# An antibody Fv against small ribosomal subunit protein bS6

The site on small ribosomal subunit protein bS6, from a Candidatus Saccharibacteria bacterium, posed a problem of mixed chemistry. A largely helical stretch placed aliphatic side chains among acidic ones, while nearby strands presented lysines and a tryptophan. One antibody surface had to accommodate both charges and the nonpolar groups between them.

Target sequence: MRNYEIAVVLHPDLEIDLAATLEKIENIITKNGGKINKKDNWGKRKLAYKINKQDWGIYVFYEVSIDGVKVNKINQTLRITEEVMRYLIVSLENIRYINKPQKKSTTKPKASKEVKETKEGDKE

Starting design: VH: EVQLVQSGAEVKKPGESLKISCKGSGYTSTKLIIGWVRQMPGKGLEWMGFINLSSSYINYAPSFQGQVTISADKSISTAYLQWSSLKASDTAMYYCARIQRRGGTNFLDSWGQGTLVTVSS VL: DIQMTQSPSSLSASVGDRVTITCRASQSIYKFLAWYQQKPGKAPKLLIYAADILQSGVPSRFSGSGSGTDFTLTISSLQPEDFATYYCQQTLIFPWTFGQGTKVEIK

Predicted complex (target, then binder):
């Protein structure tokens, strides 16, 4: 079990009905043996550039404990989840090299499927 | 067409609990999204938060988080606003309203008649 | 939170006058703005959504304009039944804040 942060950027139309989508994302995590330790809903934020023709996205951050061998399956599933416009999975095992996620919309798009590690962490 | 009917006026003492209701008709509970709005005597409208009856998703305005409880019984298309311990400053008119979304925007297109809550010290 | 400031706070006008009420947001809300009318002792009623779209059943003398931070509600020819308080509301970012209201009195 390793600690990760999972950031998702959701379609802004979901702002009044997040429960089904958040449950779907959380089930993706828990069905792969993940434990959700913290959930931080930043709400709707202005994007630096359009994503899926939207100027806005809903940012939600999870701190989770997951077996590292299961992270790739979570990656694959989030990639095809329609409600998720972008996502990023970052290892927290080397916390002093990882800044807290910014509330700005300039983070990498959903195409970033790899867990970004700092110089101490393996990306895996 | 949705109609919202609220429970009757309440006169309470500080420290008492209270639960007021907002019942929708002409729509199933699985599709109603109900917002709550406070209007203190002689003052303007204040957004309190909402509940989506279909999903039980709730969002509170920060100044009301922990001060009230928003809930629902979707089997009877009813939303609730609840206090565990009323204060004199809770004296106000409380409206429920349906949140509708059209063209990417949200708005309150149907309103209940209001519930007057009076908390006398 | 996004603050909404209405002006004027109150006004008096004659039947037939053109009345203009403004609403200013503390940051851009694009067109995520609604206008409500509230008569004494009554629930608010939706007039306009998305800044400039008239709600069904609302008289055509009401119109809205603006985008960004500055918005206007206009009553082209004030009628006796338009005596009310008017509120704007932004619905871009929670909490969905209201303006403080504008009271319209008929001379």
């Amino acid at each position: 079990m390793r600690n990760y942060e999972i950031a998702v950027v959701l379609h802004p139309d979901l702002e009044i009905d997040l429960a089904a989508t958040l449950e779907k994302i959380e089930n993706i995590i828990t069905k792969n043996g993940g434990k959700i330790n913290k959930k931080d809903n930043w709400g709707k934020r202005k994007l630096a550039y359009k994503i899926n023709k939207q100027d806005w996205g809903i940012y939600v951050f999870y701190e989770v404990s997951i077996d590292g061998v299961k992270v790739n399956k979570i990656n694959q599933t989030l990639r095809i989840t329609e409600e998720v416009m972008r996502y990023l999975i970052v290892s927290l095992e080397n916390i002093r090299y990882i800044n807290k996620p910014q509330k700005k919309s300039t983070t990498k798009p959903k195409a970033s499927k790899e867990v970004k590690e700092t110089k101490e962490g393996d990306k895996e | 067409e949705v109609q919202l009917v609220q429970s009757g006026a309440e006169v309470k003492k500080p420290g008492e609990s209270l639960k007021i209701s907002c019942k929708g008709s002409g729509y199933t509970s699985t599709k109603l999204i109900i917002g709550w709005v406070r209007q203190m005597p002689g003052k303007g409208l204040e957004w309190m938060g909402f509940i989506n009856l279909s999903s039980s998703y709730i969002n509170y305005a920060p100044s009301f988080q922990g001060q009230v409880t928003i809930s629902a019984d979707k089997s009877i298309s009813t939303a609730y606003l609840q206090w565990s311990s009323l204060k004199a400053s809770d004296t106000a008119m409380y409206y429920c309203a349906r949140i509708q979304r059209r063209g990417g925007t949200n708005f309150l297109d149907s309103w209940g008649q209001g519930t007057l809550v009076t908390v006398s010290s | 939170d996004i603050q909404m400031t209405q002006s004027p706070s109150s006004l008096s006008a004659s039947v037939g006058d053109r009345v203009t009420i403004t609403c200013r947001a503390s940051q851009s809300i694009y067109k995520f703005l609604a206008w409500y009318q509230q008569k004494p002792g009554k629930a608010p009623k939706l007039l306009i959504y998305a800044a400039d779209i008239l709600q069904s059943g609302v008289p055509s003398r009401f119109s809205g304009s603006g985008s960004g931070t500055d918005f206007t509600l206009t009553i082209s020819s004030l009628q006796p039944e338009d005596f009310a308080t008017y509120y704007c509301q932004q619905t871009l970012i929670f909490p969905w804040t209201f303006g403080q209201g504008t009271k319209v009195e008929i001379k």

Every structure and binding outcome here was computed, not measured. Numbering is sequential along each chain; binder residues carry VH or VL, and all others belong to the target. Each step edited the parent sequence, meaning the best design up to that point.

## 1. VL Leu92 to Ser

VL Leu92, in CDR-L3, rested against Lys44 and Trp56. Replacing it with serine was predicted to compromise binding, and the edit was dropped. The variant could not be placed reliably on the target, but serine probably offered too little nonpolar surface.

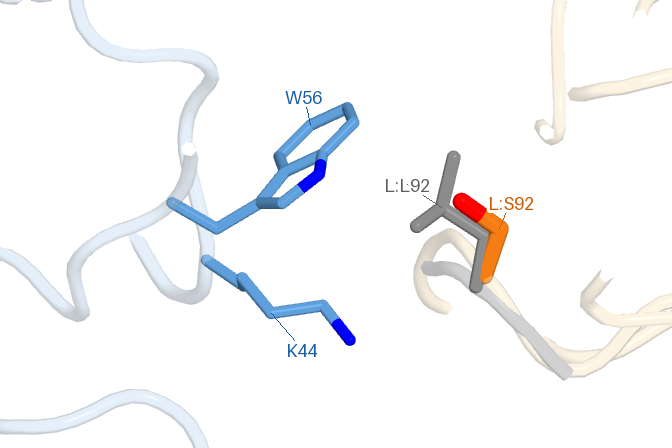
VL Leu92 (gray) to Ser (orange), overlaid on the parent pose beside target Lys44 and Trp56 (blue). In every panel, a dashed line is a polar contact in that particular model; the discussion ignores those that don't recur across predictions.

## 2. VH Ser55 to Arg

VH Ser55, in CDR-H2, hydrogen-bonded to Asp17. Arginine rendered the binder less sticky in the model, so serine stayed. No dependable arrangement emerged. Although its charge complemented Asp17, arginine may have been too long for the space.

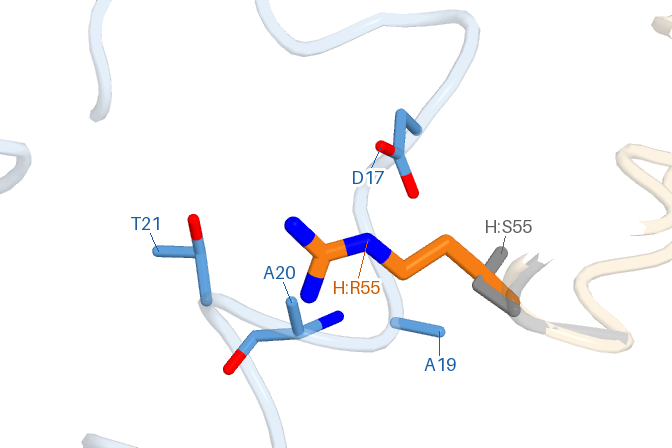
VH Ser55 to Arg, overlaid on the parent pose near Asp17, Ala19, Ala20 and Thr21.

## 3. VH Asn52 to Lys

VH Asn52, also in CDR-H2, hydrogen-bonded to the backbone of Ile16. With lysine, the predicted direction of binding was downward, and the edit was discarded. The new contacts were uncertain, but a long, flexible side chain probably could not reproduce the short amide's bonding geometry.

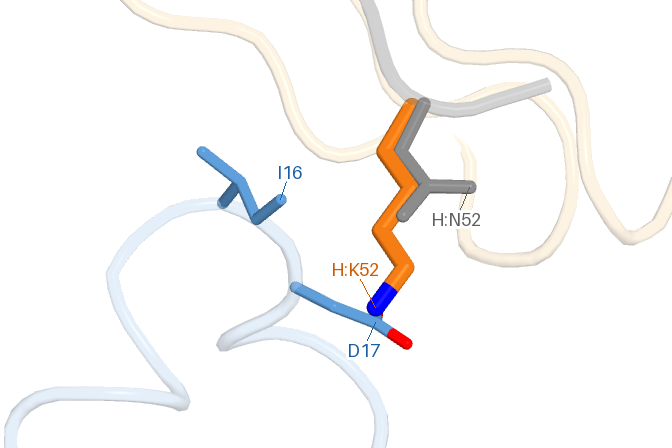
VH Asn52 to Lys, overlaid on the parent pose near Ile16 and Asp17.

## 4. VH Tyr57 to Ile

VH Tyr57, in CDR-H2, lay across Ile16, Asp17, Leu18 and Ala19. Isoleucine, when placed in the parent sequence, shifted computed binding unfavorably and was not kept. The complex was poorly defined, perhaps because a branched side chain could not cover that stretch as the flat ring had.

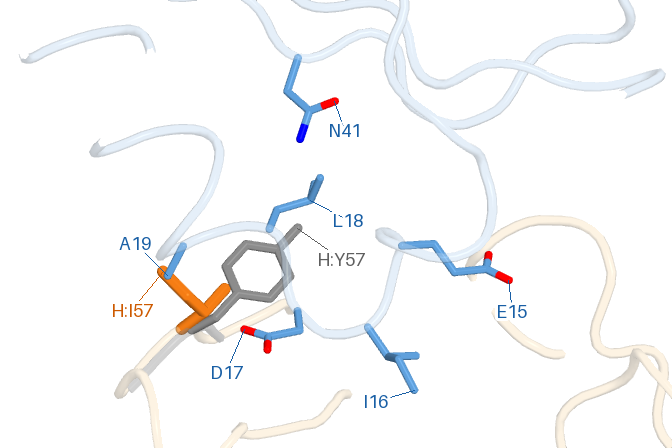
VH Tyr57 to Ile, overlaid on the parent pose along Glu15 through Ala19.

## 5. VL Ile93 to Asn

VL Ile93, in CDR-L3, only grazed Lys44. With asparagine, the target was expected to be held far more tightly, and this variant became the parent sequence. VL Asn93 sat against Lys44 and hydrogen-bonded to its backbone. The gain likely came from exchanging a marginal nonpolar contact for a directional bond to the strand.

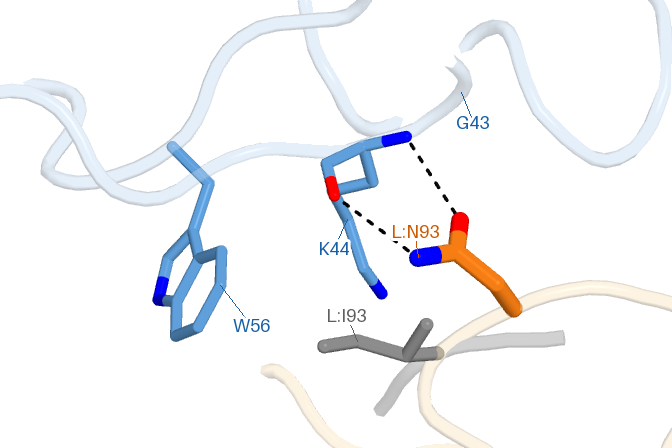
VL Ile93 to Asn, with Gly43, Lys44 and Trp56.

## 6. VH Ser55 to Ala

VH Ser55 still hydrogen-bonded to Asp17. With alanine in place, the binder underperformed the parent sequence in the prediction, and serine was retained. Alanine scarcely reached Asp17. Losing the hydroxyl apparently cost more than was recovered through a new backbone hydrogen bond between VL Leu92 and Lys44.

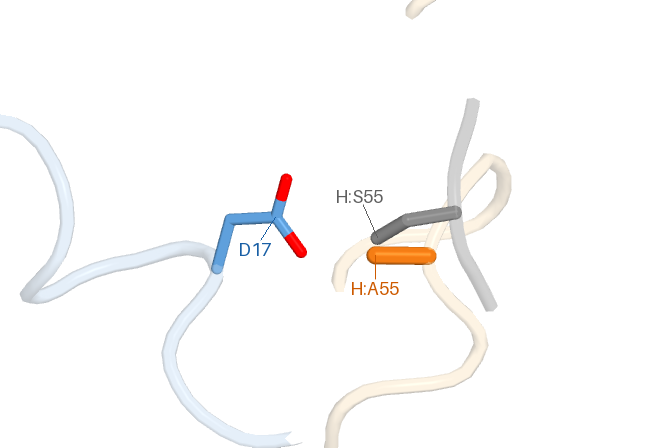
VH Ser55 to Ala, beside Asp17.

## 7. VH Tyr57 to Ile, with VL Asn93

VH Tyr57 spanned Ile16 through Ala19 in this parent sequence too. Isoleucine was predicted to compromise binding severely and was rejected. As in step 4, no trustworthy placement emerged, suggesting that the bond from VL Asn93 could not compensate for the missing ring.

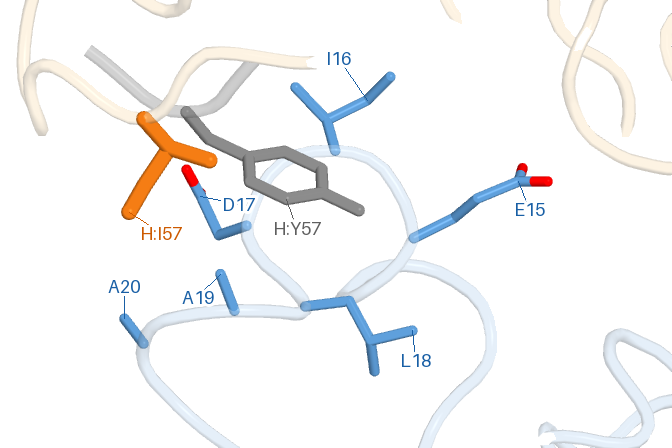
VH Tyr57 to Ile, along Glu15 through Ala20.

## 8. VH Tyr57 to Arg

VH Tyr57, covering that same stretch, was next changed to arginine. This made the modelled binder much less sticky, so tyrosine remained. The variant's position was unresolved. Arginine offered length and a charge suited to the nearby acids but, like isoleucine, lacked the broad aromatic face that seemed to matter.

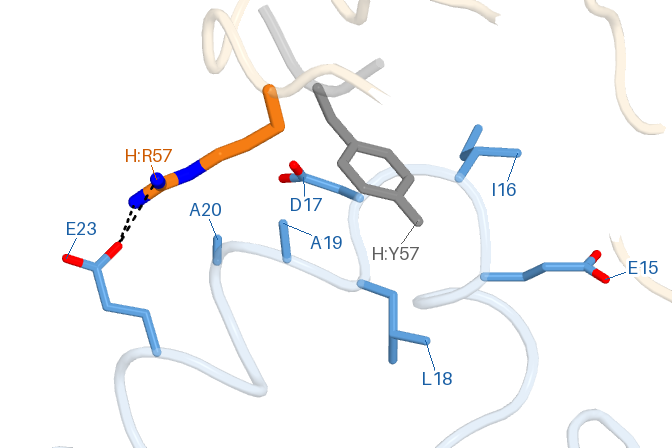
VH Tyr57 to Arg, with Glu15 through Ala20 and Glu23.

## 9. VH Asn106 to Arg

VH Asn106, in CDR-H3, hydrogen-bonded to Glu15. With arginine, predicted binding moved upward, and the edit joined the parent sequence.

VH Arg106 formed a salt bridge with Glu15, hydrogen-bonded to the Asp13 backbone and lay against Glu15 and Ile16. Elsewhere, VL Leu92 traded contact with Trp56 for Lys44, VL Asn93 reached Gly43, and VL Phe94 met Ile16. Because VH Arg101 gave up its own salt bridge to Glu15, the benefit may have owed more to fuller packing than to added charge.

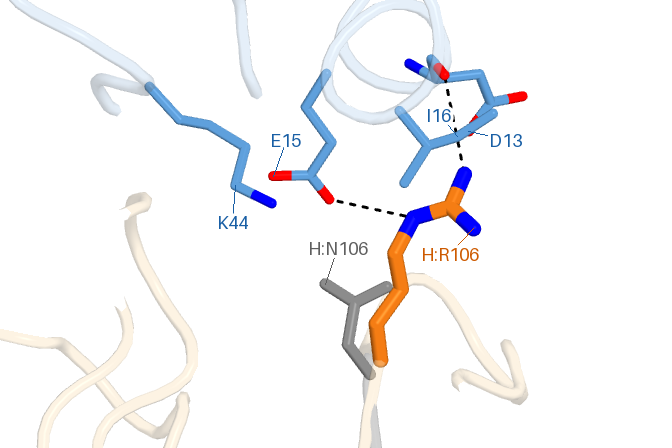
VH Asn106 to Arg, with Asp13, Glu15, Ile16 and Lys44.

## 10. VL Tyr30 to Glu

VL Tyr30, in CDR-L1, leaned on Lys46 and Trp56. Glutamate left computed binding about where it was and was not carried forward.

It kept both contacts and added a salt bridge to Lys46, while VL Leu92 regained Trp56 and made a backbone hydrogen bond to Lys44. Those gains may have been cancelled by lost packing, as VL Phe32 and VL Leu92 eased off Lys44 and VH Arg106 off Glu15.

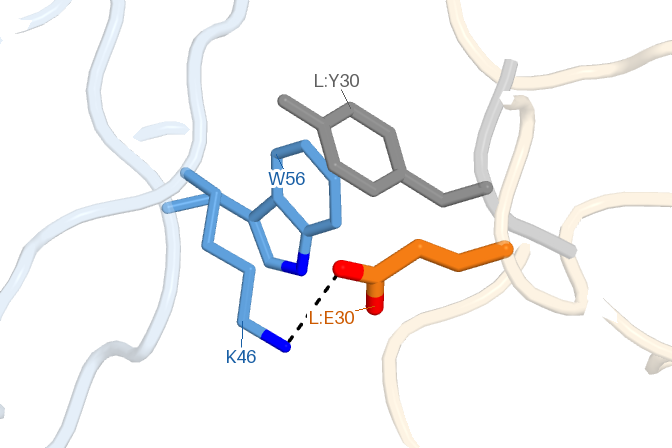
VL Tyr30 to Glu, beside Lys46 and Trp56.

## 11. VH Arg106 to Leu

VH Arg106 engaged the Asp13 backbone, Glu15 and Ile16. With leucine, the target was expected to be held about equally tightly, and arginine stayed.

Leucine touched only Glu15, and contacts from VL Leu92 to Lys44 and VL Phe94 to Glu15 lapsed. However, VH Arg101 took over the Glu15 salt bridge and the Asp13 backbone bond. A bulky neutral residue therefore seemed sufficient when another arginine could serve the acids.

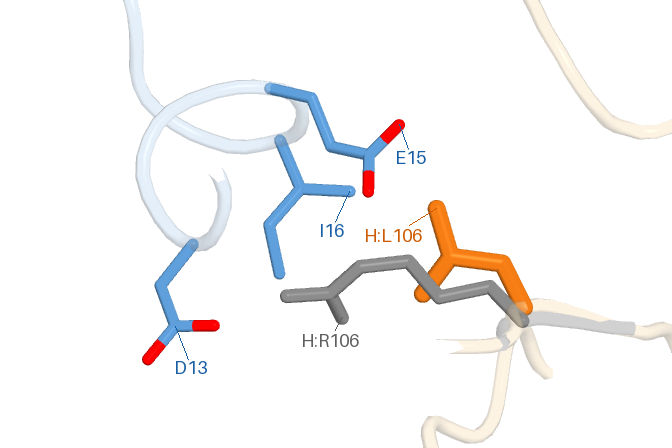
VH Arg106 to Leu, with Asp13, Glu15 and Ile16.

## 12. VH Asn52 to Tyr

VH Asn52 still bonded to the Ile16 backbone. With tyrosine in place, predicted binding fell short of the parent sequence, which was kept. The ring touched Ile16 without the hydrogen bond, and packing was lost between VH Arg106 and Glu15 and between VL Phe94 and Ile16. Together with the lysine result, this suggested a need for a compact polar group.

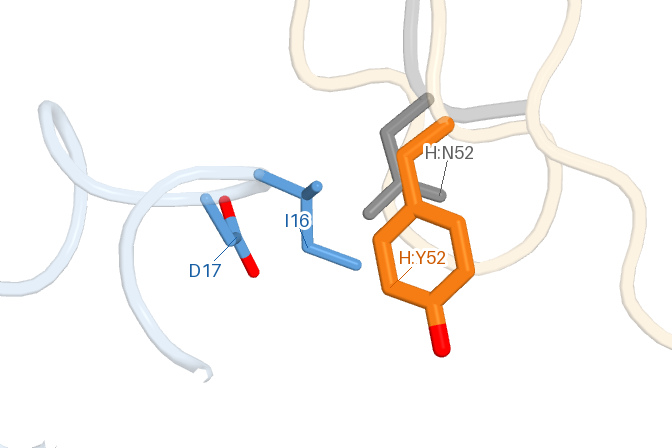
VH Asn52 to Tyr, beside Ile16 and Asp17.

## 13. VL Tyr30 to Asp

VL Tyr30, lying against Lys46 and Trp56, was this time replaced with aspartate. Binding was predicted to improve, and the edit entered the parent sequence.

VL Asp30 formed a salt bridge with Lys46 and kept touching Trp56. VH Arg106 gained a salt bridge to Asp13, and VL Leu92 shifted its packing from Lys44 to Trp56. Glutamate had also paired with Lys46, so charge alone did not explain the gain; the shorter acid may have let the whole interface seat better.

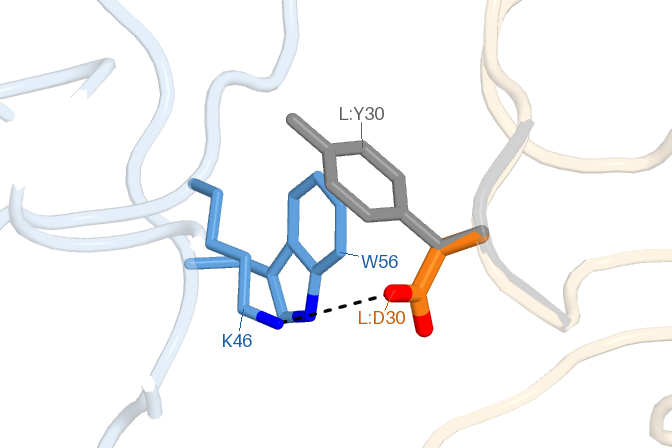
VL Tyr30 to Asp near Lys46 and Trp56, with the earlier binder overlaid on the new pose.

## 14. VL Phe94 to Asp

VL Phe94, in CDR-L3, contacted Glu15 and Ile16. Aspartate rendered the binder less sticky in the model and was set aside. It made no persistent target contact, and VH Arg106 lost its salt bridge to Asp13. A carboxylate was probably unwelcome near the acidic helix.

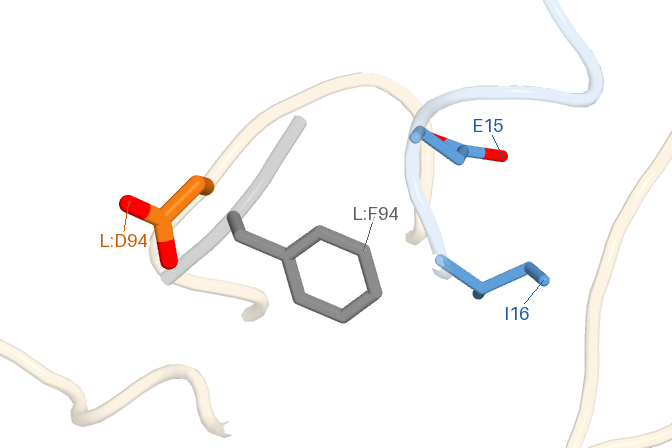
VL Phe94 to Asp, near Glu15 and Ile16.

## 15. VL Phe94 to Val

VL Phe94, against Glu15 and Ile16, was then changed to valine. Predicted binding moved in neither direction appreciably, and phenylalanine remained.

Valine also lacked a lasting contact, while VH Arg106 lost both bonds to Asp13 and its packing against Glu15. The contacts did not explain why these losses were tolerated, but the result suggested that aspartate's penalty arose from its charge more than from removing the ring.

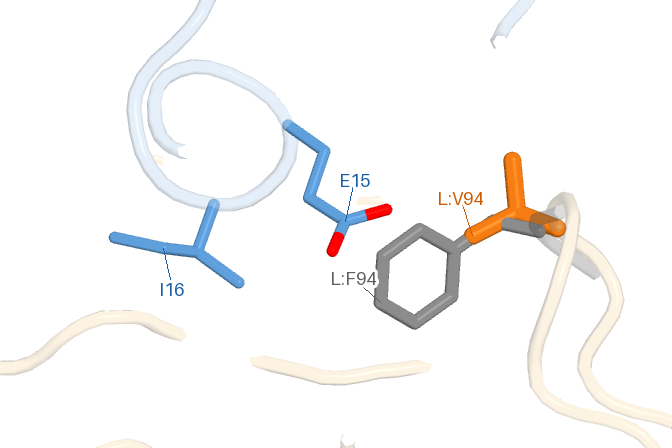
VL Phe94 to Val, near Glu15 and Ile16.

## 16. VH Ser55 to Asp

VH Ser55 remained hydrogen-bonded to Asp17. Aspartate, when placed in the parent sequence, shifted computed binding sharply for the worse and was rejected. Its carboxylate sat close to that of Asp17, and VL Phe94 lost touch with Ile16. Repulsion likely compounded the loss of the hydroxyl.

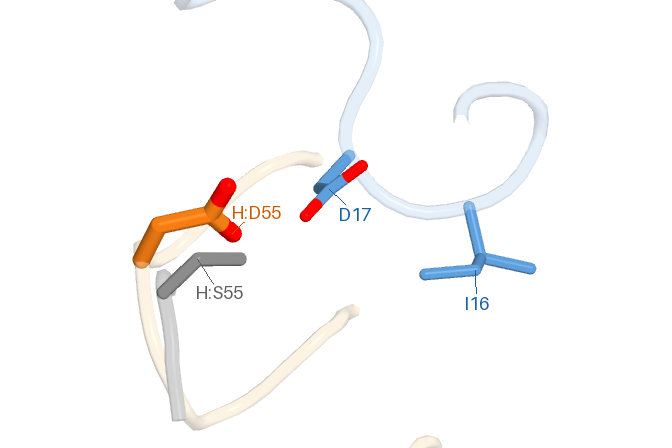
VH Ser55 to Asp, beside Ile16 and Asp17.

## The resulting design and the target's preferences

The best design combined VL Ile93 to Asn, VH Asn106 to Arg and VL Tyr30 to Asp. It was predicted to bind far better than the starting design, although its interface was modelled with only moderate confidence.

Final design: VH: EVQLVQSGAEVKKPGESLKISCKGSGYTSTKLIIGWVRQMPGKGLEWMGFINLSSSYINYAPSFQGQVTISADKSISTAYLQWSSLKASDTAMYYCARIQRRGGTRFLDSWGQGTLVTVSS VL: DIQMTQSPSSLSASVGDRVTITCRASQSIDKFLAWYQQKPGKAPKLLIYAADILQSGVPSRFSGSGSGTDFTLTISSLQPEDFATYYCQQTLNFPWTFGQGTKVEIK

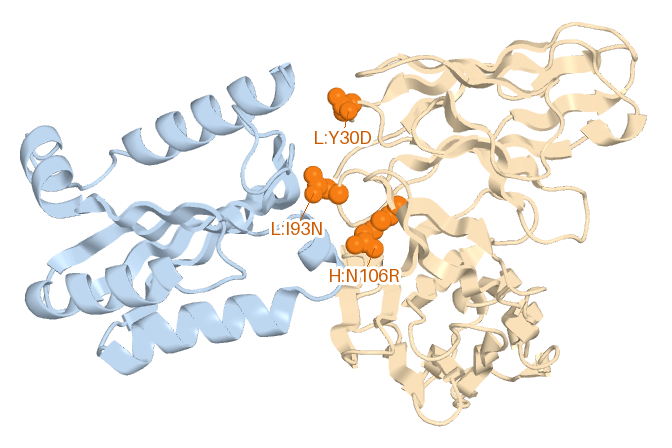
The final complex, with the target pale blue, the binder pale orange and the changed side chains as orange spheres.

On the helical side, the predictions favored keeping CDR-H2 intact: a compact amide at VH 52 for the Ile16 backbone, a small hydroxyl at VH 55 for Asp17, and an aromatic ring at VH 57. VH Ile33 and VH Phe50 also enclosed Ile16 but were never varied. VH 106 suited arginine or leucine, with a CDR-H3 arginine serving Asp13 and Glu15 in either case.

On the strand side, they favored asparagine at VL 93 for the Lys44 backbone, a short acid at VL 30 for Lys46, and leucine over serine at VL 92 beside Trp56. VL 94 accepted either nonpolar residue tested. The predictions argued against long side chains at VH 52 and VH 55, removal of the VH Tyr57 ring, and acids facing the target's own, at VL 94 and above all at VH 55.